Side-chain changes in a minibinder against a PadR family regulator

The target is a PadR family transcriptional regulator from Diaphorobacter.

Target sequence: MEDEFGGGGGRDERGARRGGRDEHGGHGGRGGRRERLFESGDLKVLILHLLAQQEPRHGYEIIKAIGQLAGDDYSPSPGAIYPTLTFLEETGSIAIVDPQDARKRYVITDEGRKELAAQASAADRTLKRLQMHQLRSREQRPAELVRATENLRTSLRLKLGDAGANADRELLEKIAAILDRAAVDIGRL

Starting binder sequence: MSRREEIREEFFRFLEEQMRRGQLSPEDIEDIIDLFFEFMDRRGLGEVPDDVADKIISYLRRLEASDEPQFPAEALEYIYRILKGEV

Modelled complex:
């Protein structure tokens, strides 16, 4: 998959839901803080945690991993993630693998591992907050969608078994086409 | 106004312009400013030398004047190089 967020991509501003109707002057961004899943320092520690588990990763893979932890209704902003990656790289906590590659991949450094260990309580609190958000997101889903997605999940499991990505290519293409068509049909509602 | 405060004000204007262009949320601005000042604090830059501050402010003003898309991560990367004495 191409890294569409590498280096220059401010292209995904589509999720820009305004922070409500509250009007404010000074530091207007503060009006939405209670709705945020992360405090400012949480993202740094979370990124270090994810890279310690699996590296190297592209920036978009980090965004995806955070969304998977927090639940389907959340995706961290590329506008927050990429500056955080820049900070971590410049402070020596992460490094870029193969700087010639236009699509940056990141690894955690020894310094980053020390920082993660020093921030163990913050990491734990952030992960617990993500778990709670995921649980609440699942509980708030309409029962019809919960049932339908569980049926789909079961069908995939029965058809693919434990093979997953190692399954027959033709089968995977047919399943993907079904899923792609469903996404198109939903988008047209 | 201190040189840090001048830099903060100029950086805030740059980020607000990117928000107006649809590239940032208000929450992103706060996060980016916090990261920047944490970097400065880690380097012991409670006060910024005038020549360094002038470079940063001049750079931000050039970005603000540009019609081309500007990306906060790239701007931060260059500012960090200025703070490290690399440019």
């Amino acid at each position: 998959m191409e890294d569409e967020f590498g280096g220059g991509g401010g292209r995904d501003e589509r999720g820009a839901r305004r922070g409500g109707r509250d009007e404010h002057g000074g530091h207007g961004g503060r009006g939405g803080r209670r709705e945020r899943l992360f405090e400012s320092g949480d993202l740094k520690v979370l990124i270090l945690h994810l890279l310690a588990q699996q590296e190297p990763r592209h920036g978009y893979e980090i965004i995806k991993a955070i969304g998977q932890l927090a639940g389907d209704d959340y995706s961290p902003s590329p506008g927050a993630i990429y500056p955080t990656l820049t900070f971590l790289e410049e402070t020596g906590s992460i490094a870029i693998v193969d700087p010639q590659d236009a699509r940056k991949r990141y690894v955690i450094t020894d310094e980053g591992r020390k920082e993660l260990a020093a921030q163990a309580s913050a990491a734990d609190r952030t992960l617990k907050r993500l778990q709670m958000h995921q649980l609440r997101s699942r509980e708030q889903r309409p029962a019809e969608l919960v049932r339908a997605t569980e049926n789909l999940r079961t069908s995939l499991r029965l058809k693919l078994g434990d093979a997953g990505a190692n399954a027959d290519r033709e089968l995977l293409e047919k399943i993907a086409a079904i899923l792609d068509r469903a996404a198109v049909d939903i988008g047209r509602l | 106004m201190s040189r840090r405060e001048e830099i903060r004000e100029e950086f805030f204007r740059f980020l607000e312009e990117q928000m107006r262009r649809g590239q940032l949320s208000p929450e992103d601005i706060e996060d980016i400013i916090d990261l920047f000042f944490e970097f400065m604090d880690r380097r012991g830059l409670g006060e910024v030398p005038d020549d360094v501050a002038d470079k940063i402010i001049s750079y931000l003003r050039r970005l603000e004047a540009s019609d081309e898309p500007q990306f906060p991560a790239e701007a931060l990367e260059y500012i960090y190089r200025i703070l490290k004495g690399e440019v």

The structures and binding effects described here all come from prediction, not from measurement.

Relative to the starting sequence, which serves as the first working design, Glu30Asp gives a roughly equivalent predicted binder. This position on the binder's helix 2 has no lasting contact with the target in either form, so shortening the acid seems to matter little. The change is not kept.

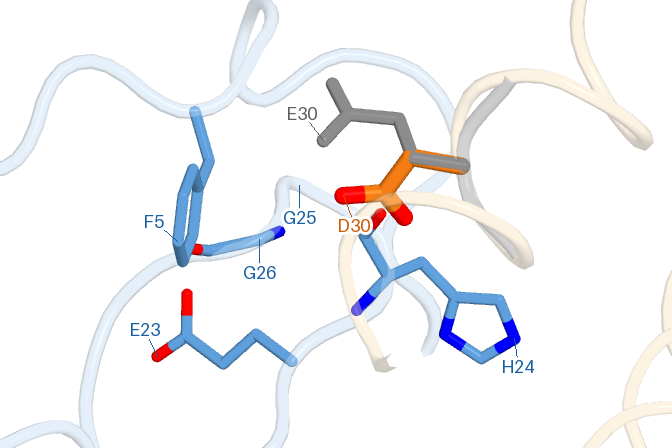
Glu30Asp, with the old binder overlaid on the new pose, the old side chain gray, the new one orange, and target Phe5 and Glu23 through Gly26 blue. Only one of the repeated predictions is pictured each time, with dashes for its possible hydrogen bonds; the text follows the consensus of the predictions, so the two can differ.

Per the model, Pro72Tyr lowers affinity. The proline, on binder helix 4, only grazes target Pro83, whereas tyrosine rests against it and hydrogen bonds to the backbone of target Gly79. However, the binder shifts, and its Ala73 loses contact with target Tyr82 and Pro83. The large ring probably costs its neighbor more than it gains for itself, and proline stays.

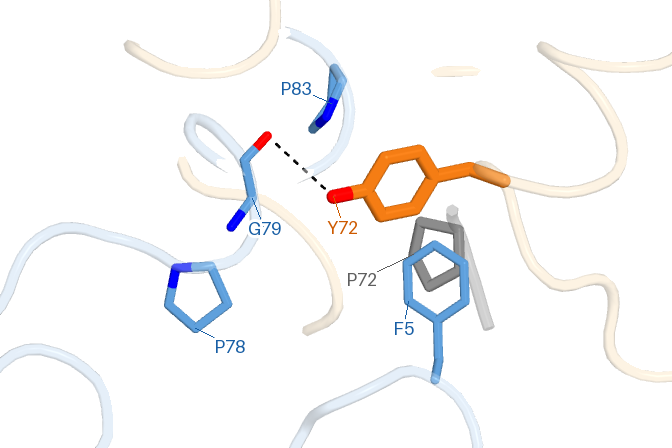
Pro72Tyr with target Phe5, Pro78, Gly79 and Pro83.

Glu77Arg appears, in the prediction, to improve binding. On helix 4, the glutamate forms a salt bridge with target Lys104 but lies near the like charge of target Glu90. Arginine reverses this arrangement: it pairs with target Glu89 and Glu90 and lies against Thr86, at the price of a positive charge near Lys104. Binder Glu74 now takes over the bridge to that lysine, while binder Tyr80 reaches target Phe87 and binder Lys84 bonds to the backbone of Glu90. Matching the two acids likely outweighs the new repulsion. This variant becomes the working design.

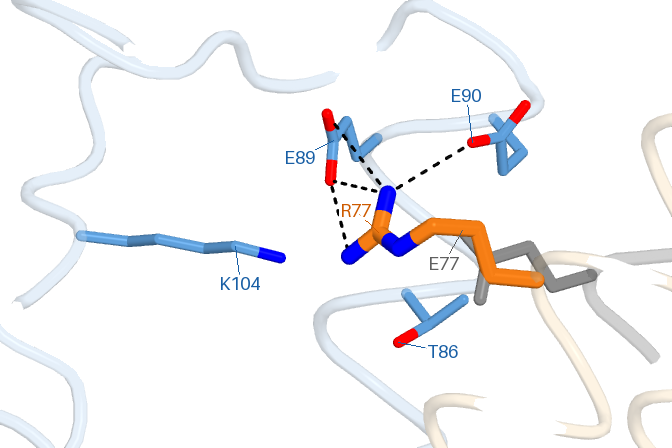
Glu77Arg with target Thr86, Glu89, Glu90 and Lys104.

Ala73Ser greatly weakens predicted binding. Both side chains sit on helix 4 against target Tyr82 and Pro83, but the pose moves and binder Glu74 loses its bridge to target Lys104. A hydroxyl pressed against these rings may give up water without finding a replacement partner, which could make even one added atom costly. Alanine is retained.

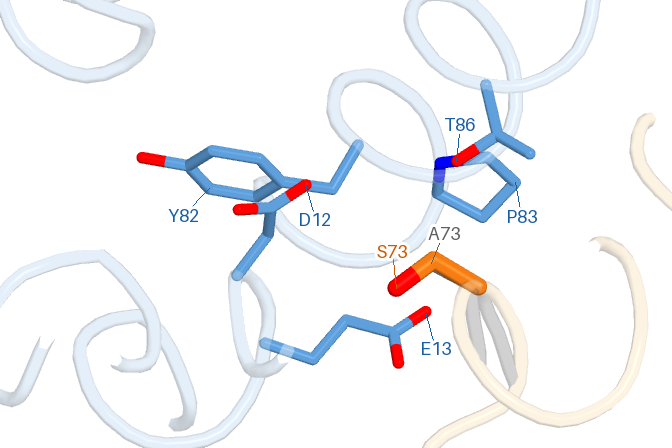
Ala73Ser, old binder overlaid on the new pose, with target Tyr82, Pro83 and Thr86 among the residues shown.

Following Tyr80Ile, modelled binding is enhanced. The helix 4 tyrosine touches target Thr86, Phe87 and Glu90, while isoleucine touches only Glu90, and binder Phe39 also loses its contact with that acid. These losses do not explain the gain, although a smaller aliphatic side chain might let the helices settle together more comfortably than a polar ring does. Ile80 joins Arg77 in the working design.

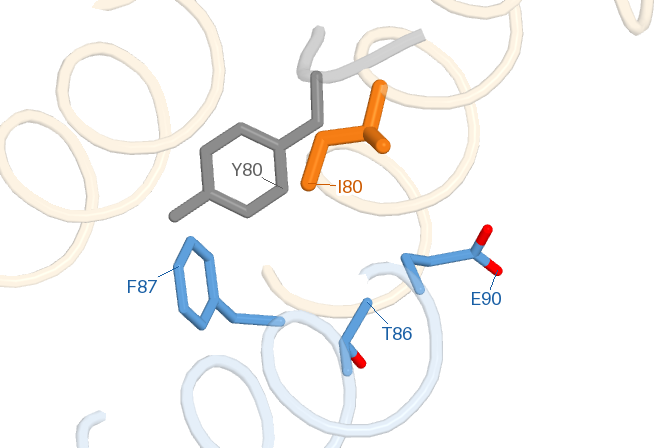
Tyr80Ile with target Thr86, Phe87 and Glu90.

Arg42Lys together with Phe71Ser, compared with the working design, is predicted to preserve affinity. On helix 2, lysine gives up arginine's contact with target Phe87 and its bridge to target Glu115, yet remains near the positive target Lys44. Loop position 71 makes no stable contact either way. Binder Leu35 and Phe39 lose some packing, perhaps offset by a bridge from binder Asp31 to target Arg36. The two effects cannot be separated, and neither change is kept.

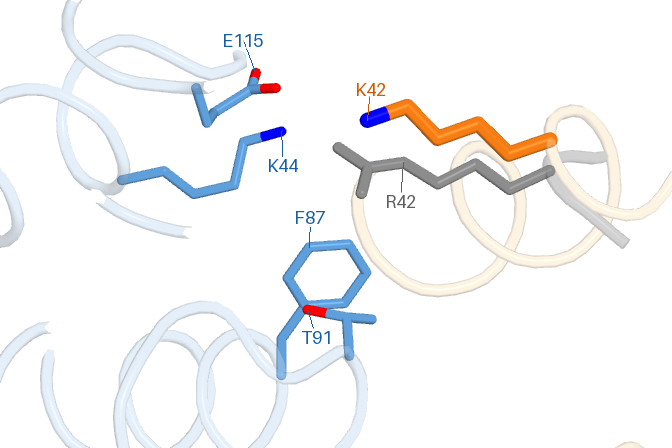
Arg42Lys with target Lys44, Phe87, Thr91 and Glu115.

Relative to the working design, Leu35Gly makes a far poorer predicted binder. Leucine reaches from helix 2 into a patch formed by target Lys44, Pro83, Thr84 and Phe87. With glycine, the binder cannot be placed reliably on the target at all. Removing the nonpolar side chain probably empties a central part of the interface, and glycine also tends to destabilize helices. Leucine stays.

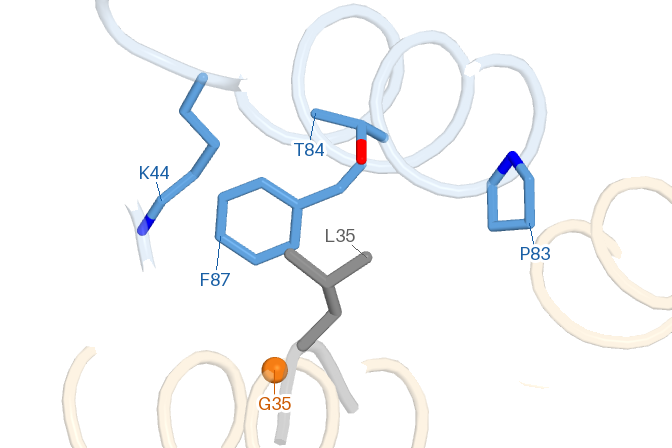
Leu35Gly, overlaid on the earlier design's pose, with target Lys44, Pro83, Thr84 and Phe87.

Per the model, Gln23Phe probably does not alter affinity. The loop glutamine has no consistent partner, and phenylalanine merely brushes target Gly79. The bridge from binder Asp31 to target Arg36 appears here too, without a clear benefit. The ring seems to find too little surface to bury itself against, and it is set aside.

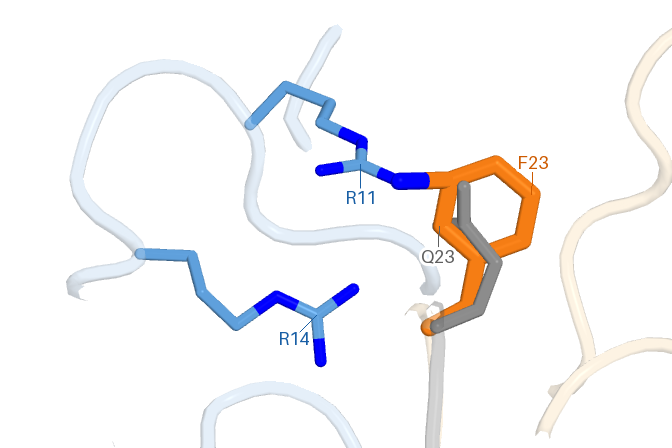
Gln23Phe, old binder overlaid on the new pose, with target Arg11 and Arg14.

Ser25Leu combined with Phe71Asp appears to improve computed binding. Both lie in binder loops. Leu25 makes a glancing contact with target Ser77 that serine lacks, and position 71 still has no regular partner. As the pose adjusts, binder Asp31 pairs with target Arg36 and binder Leu24 leaves target Gly79. That same bridge accompanies earlier neutral variants, so the contacts give no clear explanation, and neither change can take the credit alone. Both enter the working design.

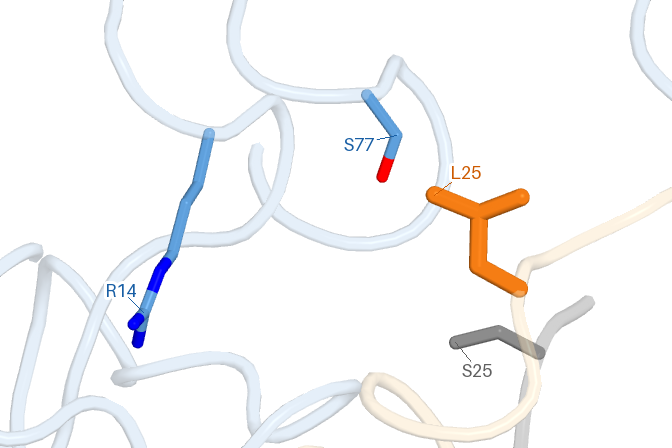
Ser25Leu with target Arg14 and Ser77.

Ile80His sharply weakens predicted binding. Histidine touches target Glu90 just as isoleucine does, and binder Phe39 regains contact with it. However, binder Arg77 no longer lies against that acid, and binder Arg81 loses both its packing and its salt bridge there. Taken with the tyrosine result, this suggests that polar rings suit position 80 poorly, here perhaps by disturbing the neighboring arginines. Isoleucine is retained.

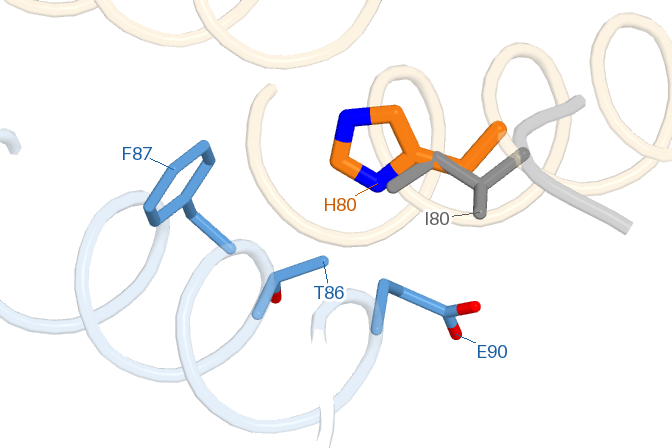
Ile80His with target Thr86, Phe87 and Glu90.

Following Leu25Phe, expected binding is essentially unaltered. The larger loop residue contacts target Arg21, Asp22, Arg34 and Ser77, while binder Leu76 loses target Thr86. The new partners lie in a glycine-rich, probably flexible stretch of the target, where contact may be worth little. The working design keeps Leu25.

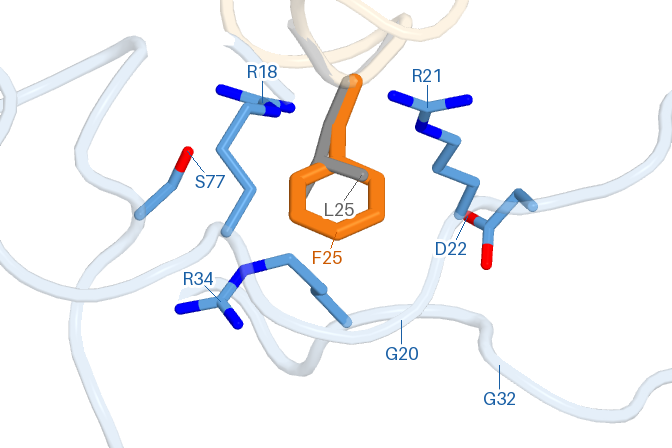
Leu25Phe, old binder overlaid on the new pose, with target residues including Arg21, Asp22, Arg34 and Ser77.

Arg77Val, compared with the working design, is predicted to reduce affinity severely, and no dependable bound arrangement emerges. Valine removes the positive charge near target Lys104, but it has neither the reach nor the charge to pair with target Glu89 and Glu90. Alongside the glutamate comparison, this supports a need for a long, positive side chain, and arginine stays.

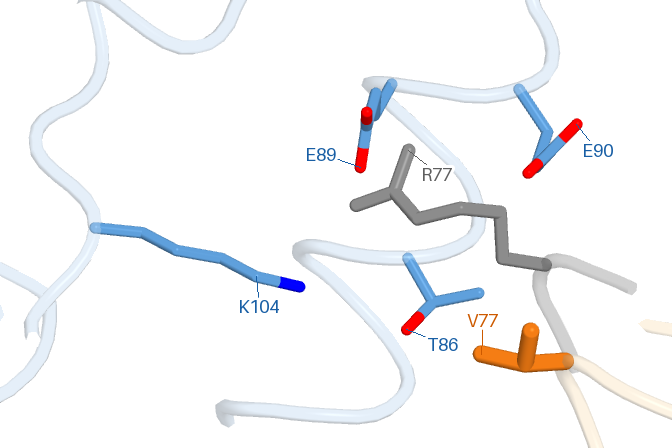
Arg77Val with target Thr86, Glu89, Glu90 and Lys104.

Val52Ala makes a binder modelled as about equal to the working design. Neither side chain maintains contact with the target from this site on helix 3, which probably explains the tolerance. The change is not carried forward.

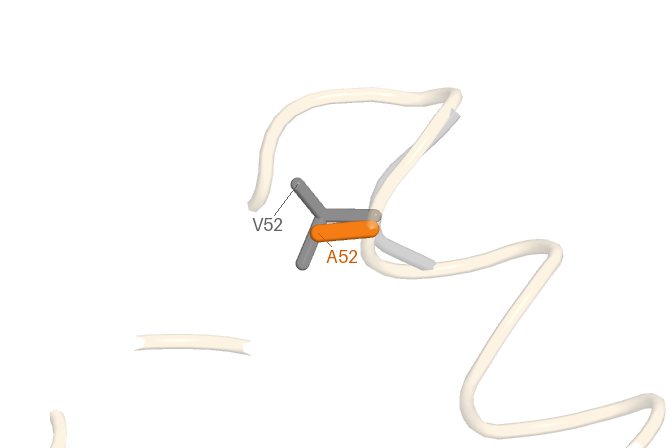
Val52Ala, old binder overlaid on the new pose, with no target residue near enough to show.

Per the model, Glu27Arg probably leaves affinity as it is. The helix 2 glutamate bridges to target Arg34, whereas arginine only skims target Arg36. Since even a charge reversal is tolerated, this bridge to a target loop likely contributes little. Glu27 remains.

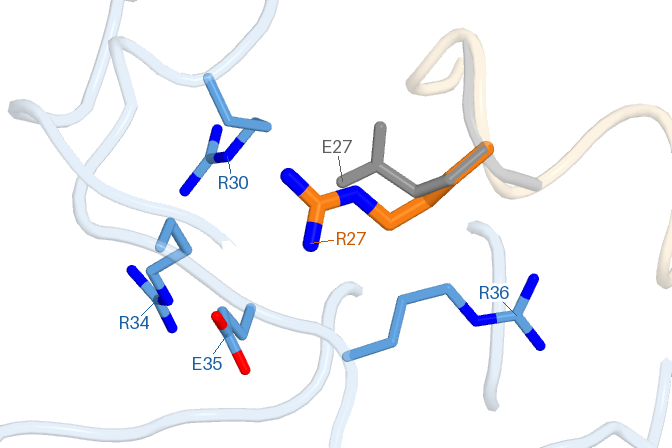
Glu27Arg, old binder overlaid on the new pose, with target Arg30, Arg34, Glu35 and Arg36.

Leu35Glu appears to impair predicted binding badly. Glutamate hydrogen bonds to target Thr84 and still touches Phe87, but loses leucine's packing against target Lys44 and Pro83. Binder Glu38 and Arg42 also come away from Phe87. New contacts from binder Glu30 to target Arg36 and from binder Ile80 to Phe87 do not compensate. Burying a charge in this largely nonpolar patch likely costs more than a hydrogen bond returns, and the change is dropped.

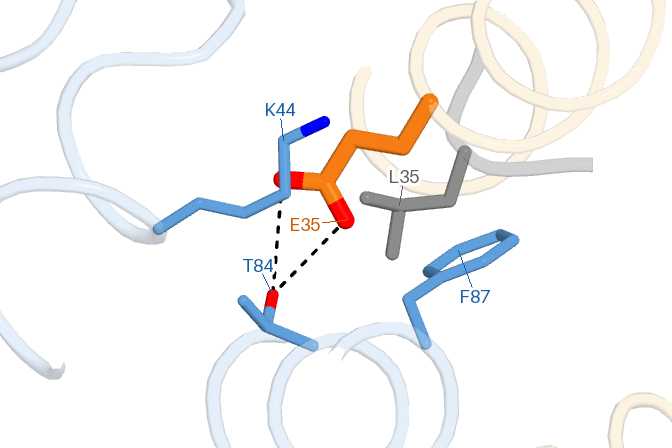
Leu35Glu, old binder overlaid on the new pose, with target Lys44, Thr84 and Phe87.

Glu74Tyr leaves computed binding about unchanged. The bridge from helix 4 to target Lys104 disappears, and tyrosine finds no lasting partner. That bridge therefore seems dispensable, so its loss is unlikely to be the main reason Ala73Ser fares so poorly. The working design keeps Glu74.

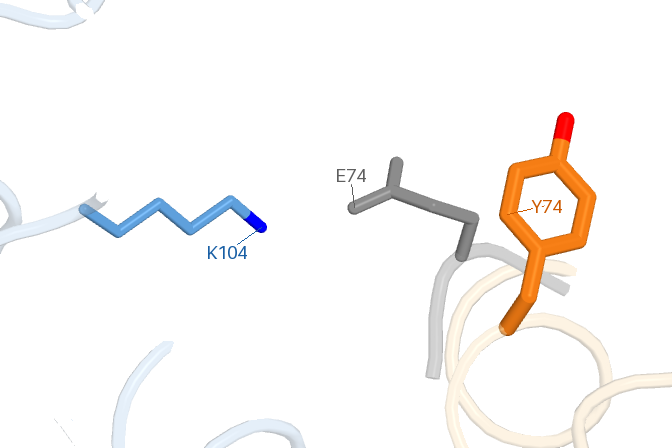
Glu74Tyr with target Lys104.

Following Leu35Lys, predicted binding is greatly reduced, and the binder's placement becomes uncertain. In leucine's position, lysine would bring a positive charge beside target Lys44 and onto the surface of target Pro83 and Phe87. Since glycine and both charges fare badly, nonpolar bulk is the likely requirement. Leucine is kept.

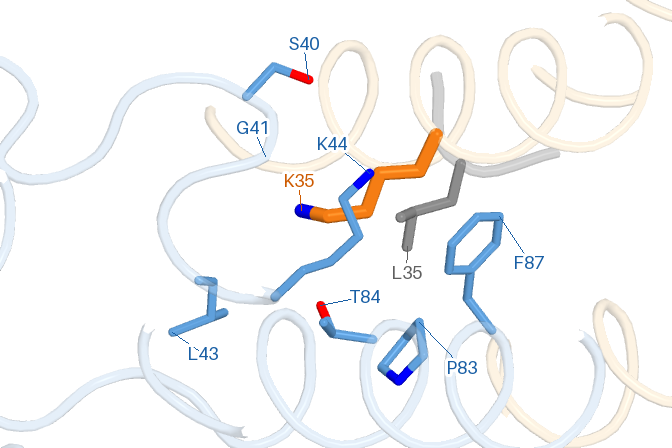
Leu35Lys, overlaid on the earlier design's pose, with target residues including Lys44, Pro83, Thr84 and Phe87.

The best design of the series carries Ser25Leu, Phe71Asp, Glu77Arg and Tyr80Ile. It is predicted to bind far better than the start, with a confidently modelled interface.

Its sequence is: MSRREEIREEFFRFLEEQMRRGQLLPEDIEDIIDLFFEFMDRRGLGEVPDDVADKIISYLRRLEASDEPQDPAEALRYIIRILKGEV

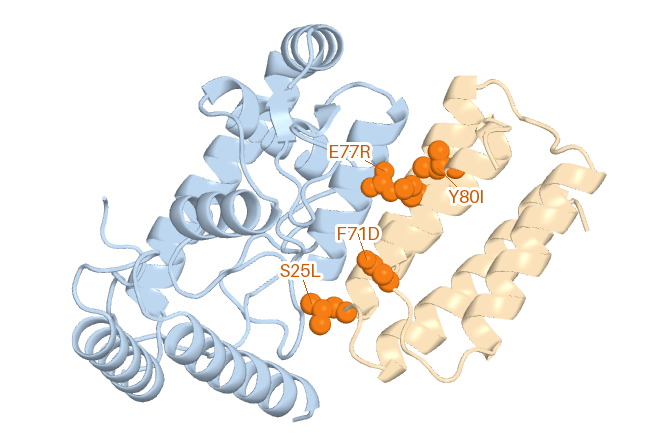
The whole final complex, with the target pale blue, the binder pale orange and the side chains that differ from the start as orange spheres.

The predictions favor a binder that uses helices 2 and 4 to cover target Pro83 and Phe87 with nonpolar side chains. Leucine suits binder position 35 and alanine suits position 73; binder Ile32, Phe39 and Leu76 share that surface but are untested. Beside it, target Glu89 and Glu90 favor positive charge, supplied by binder Arg77, with Arg81 and Lys84 also pairing with Glu90. At binder position 80, aliphatic isoleucine is preferred to tyrosine or histidine. Binder Leu25 and Asp71 are favored as a pair, for reasons that remain unclear.

On the binder, the predictions argue against glycine or a charge at 35, a hydroxyl at 73, a bulky ring at 72, and an acid or a short nonpolar residue at 77. The changes tried at 23, 27, 30, 52 and 74 make little difference. Extra contacts alone are a poor guide to predicted affinity here, and what seems to count is a close nonpolar fit around target Pro83 and Phe87 together with complementary charge at Glu89 and Glu90.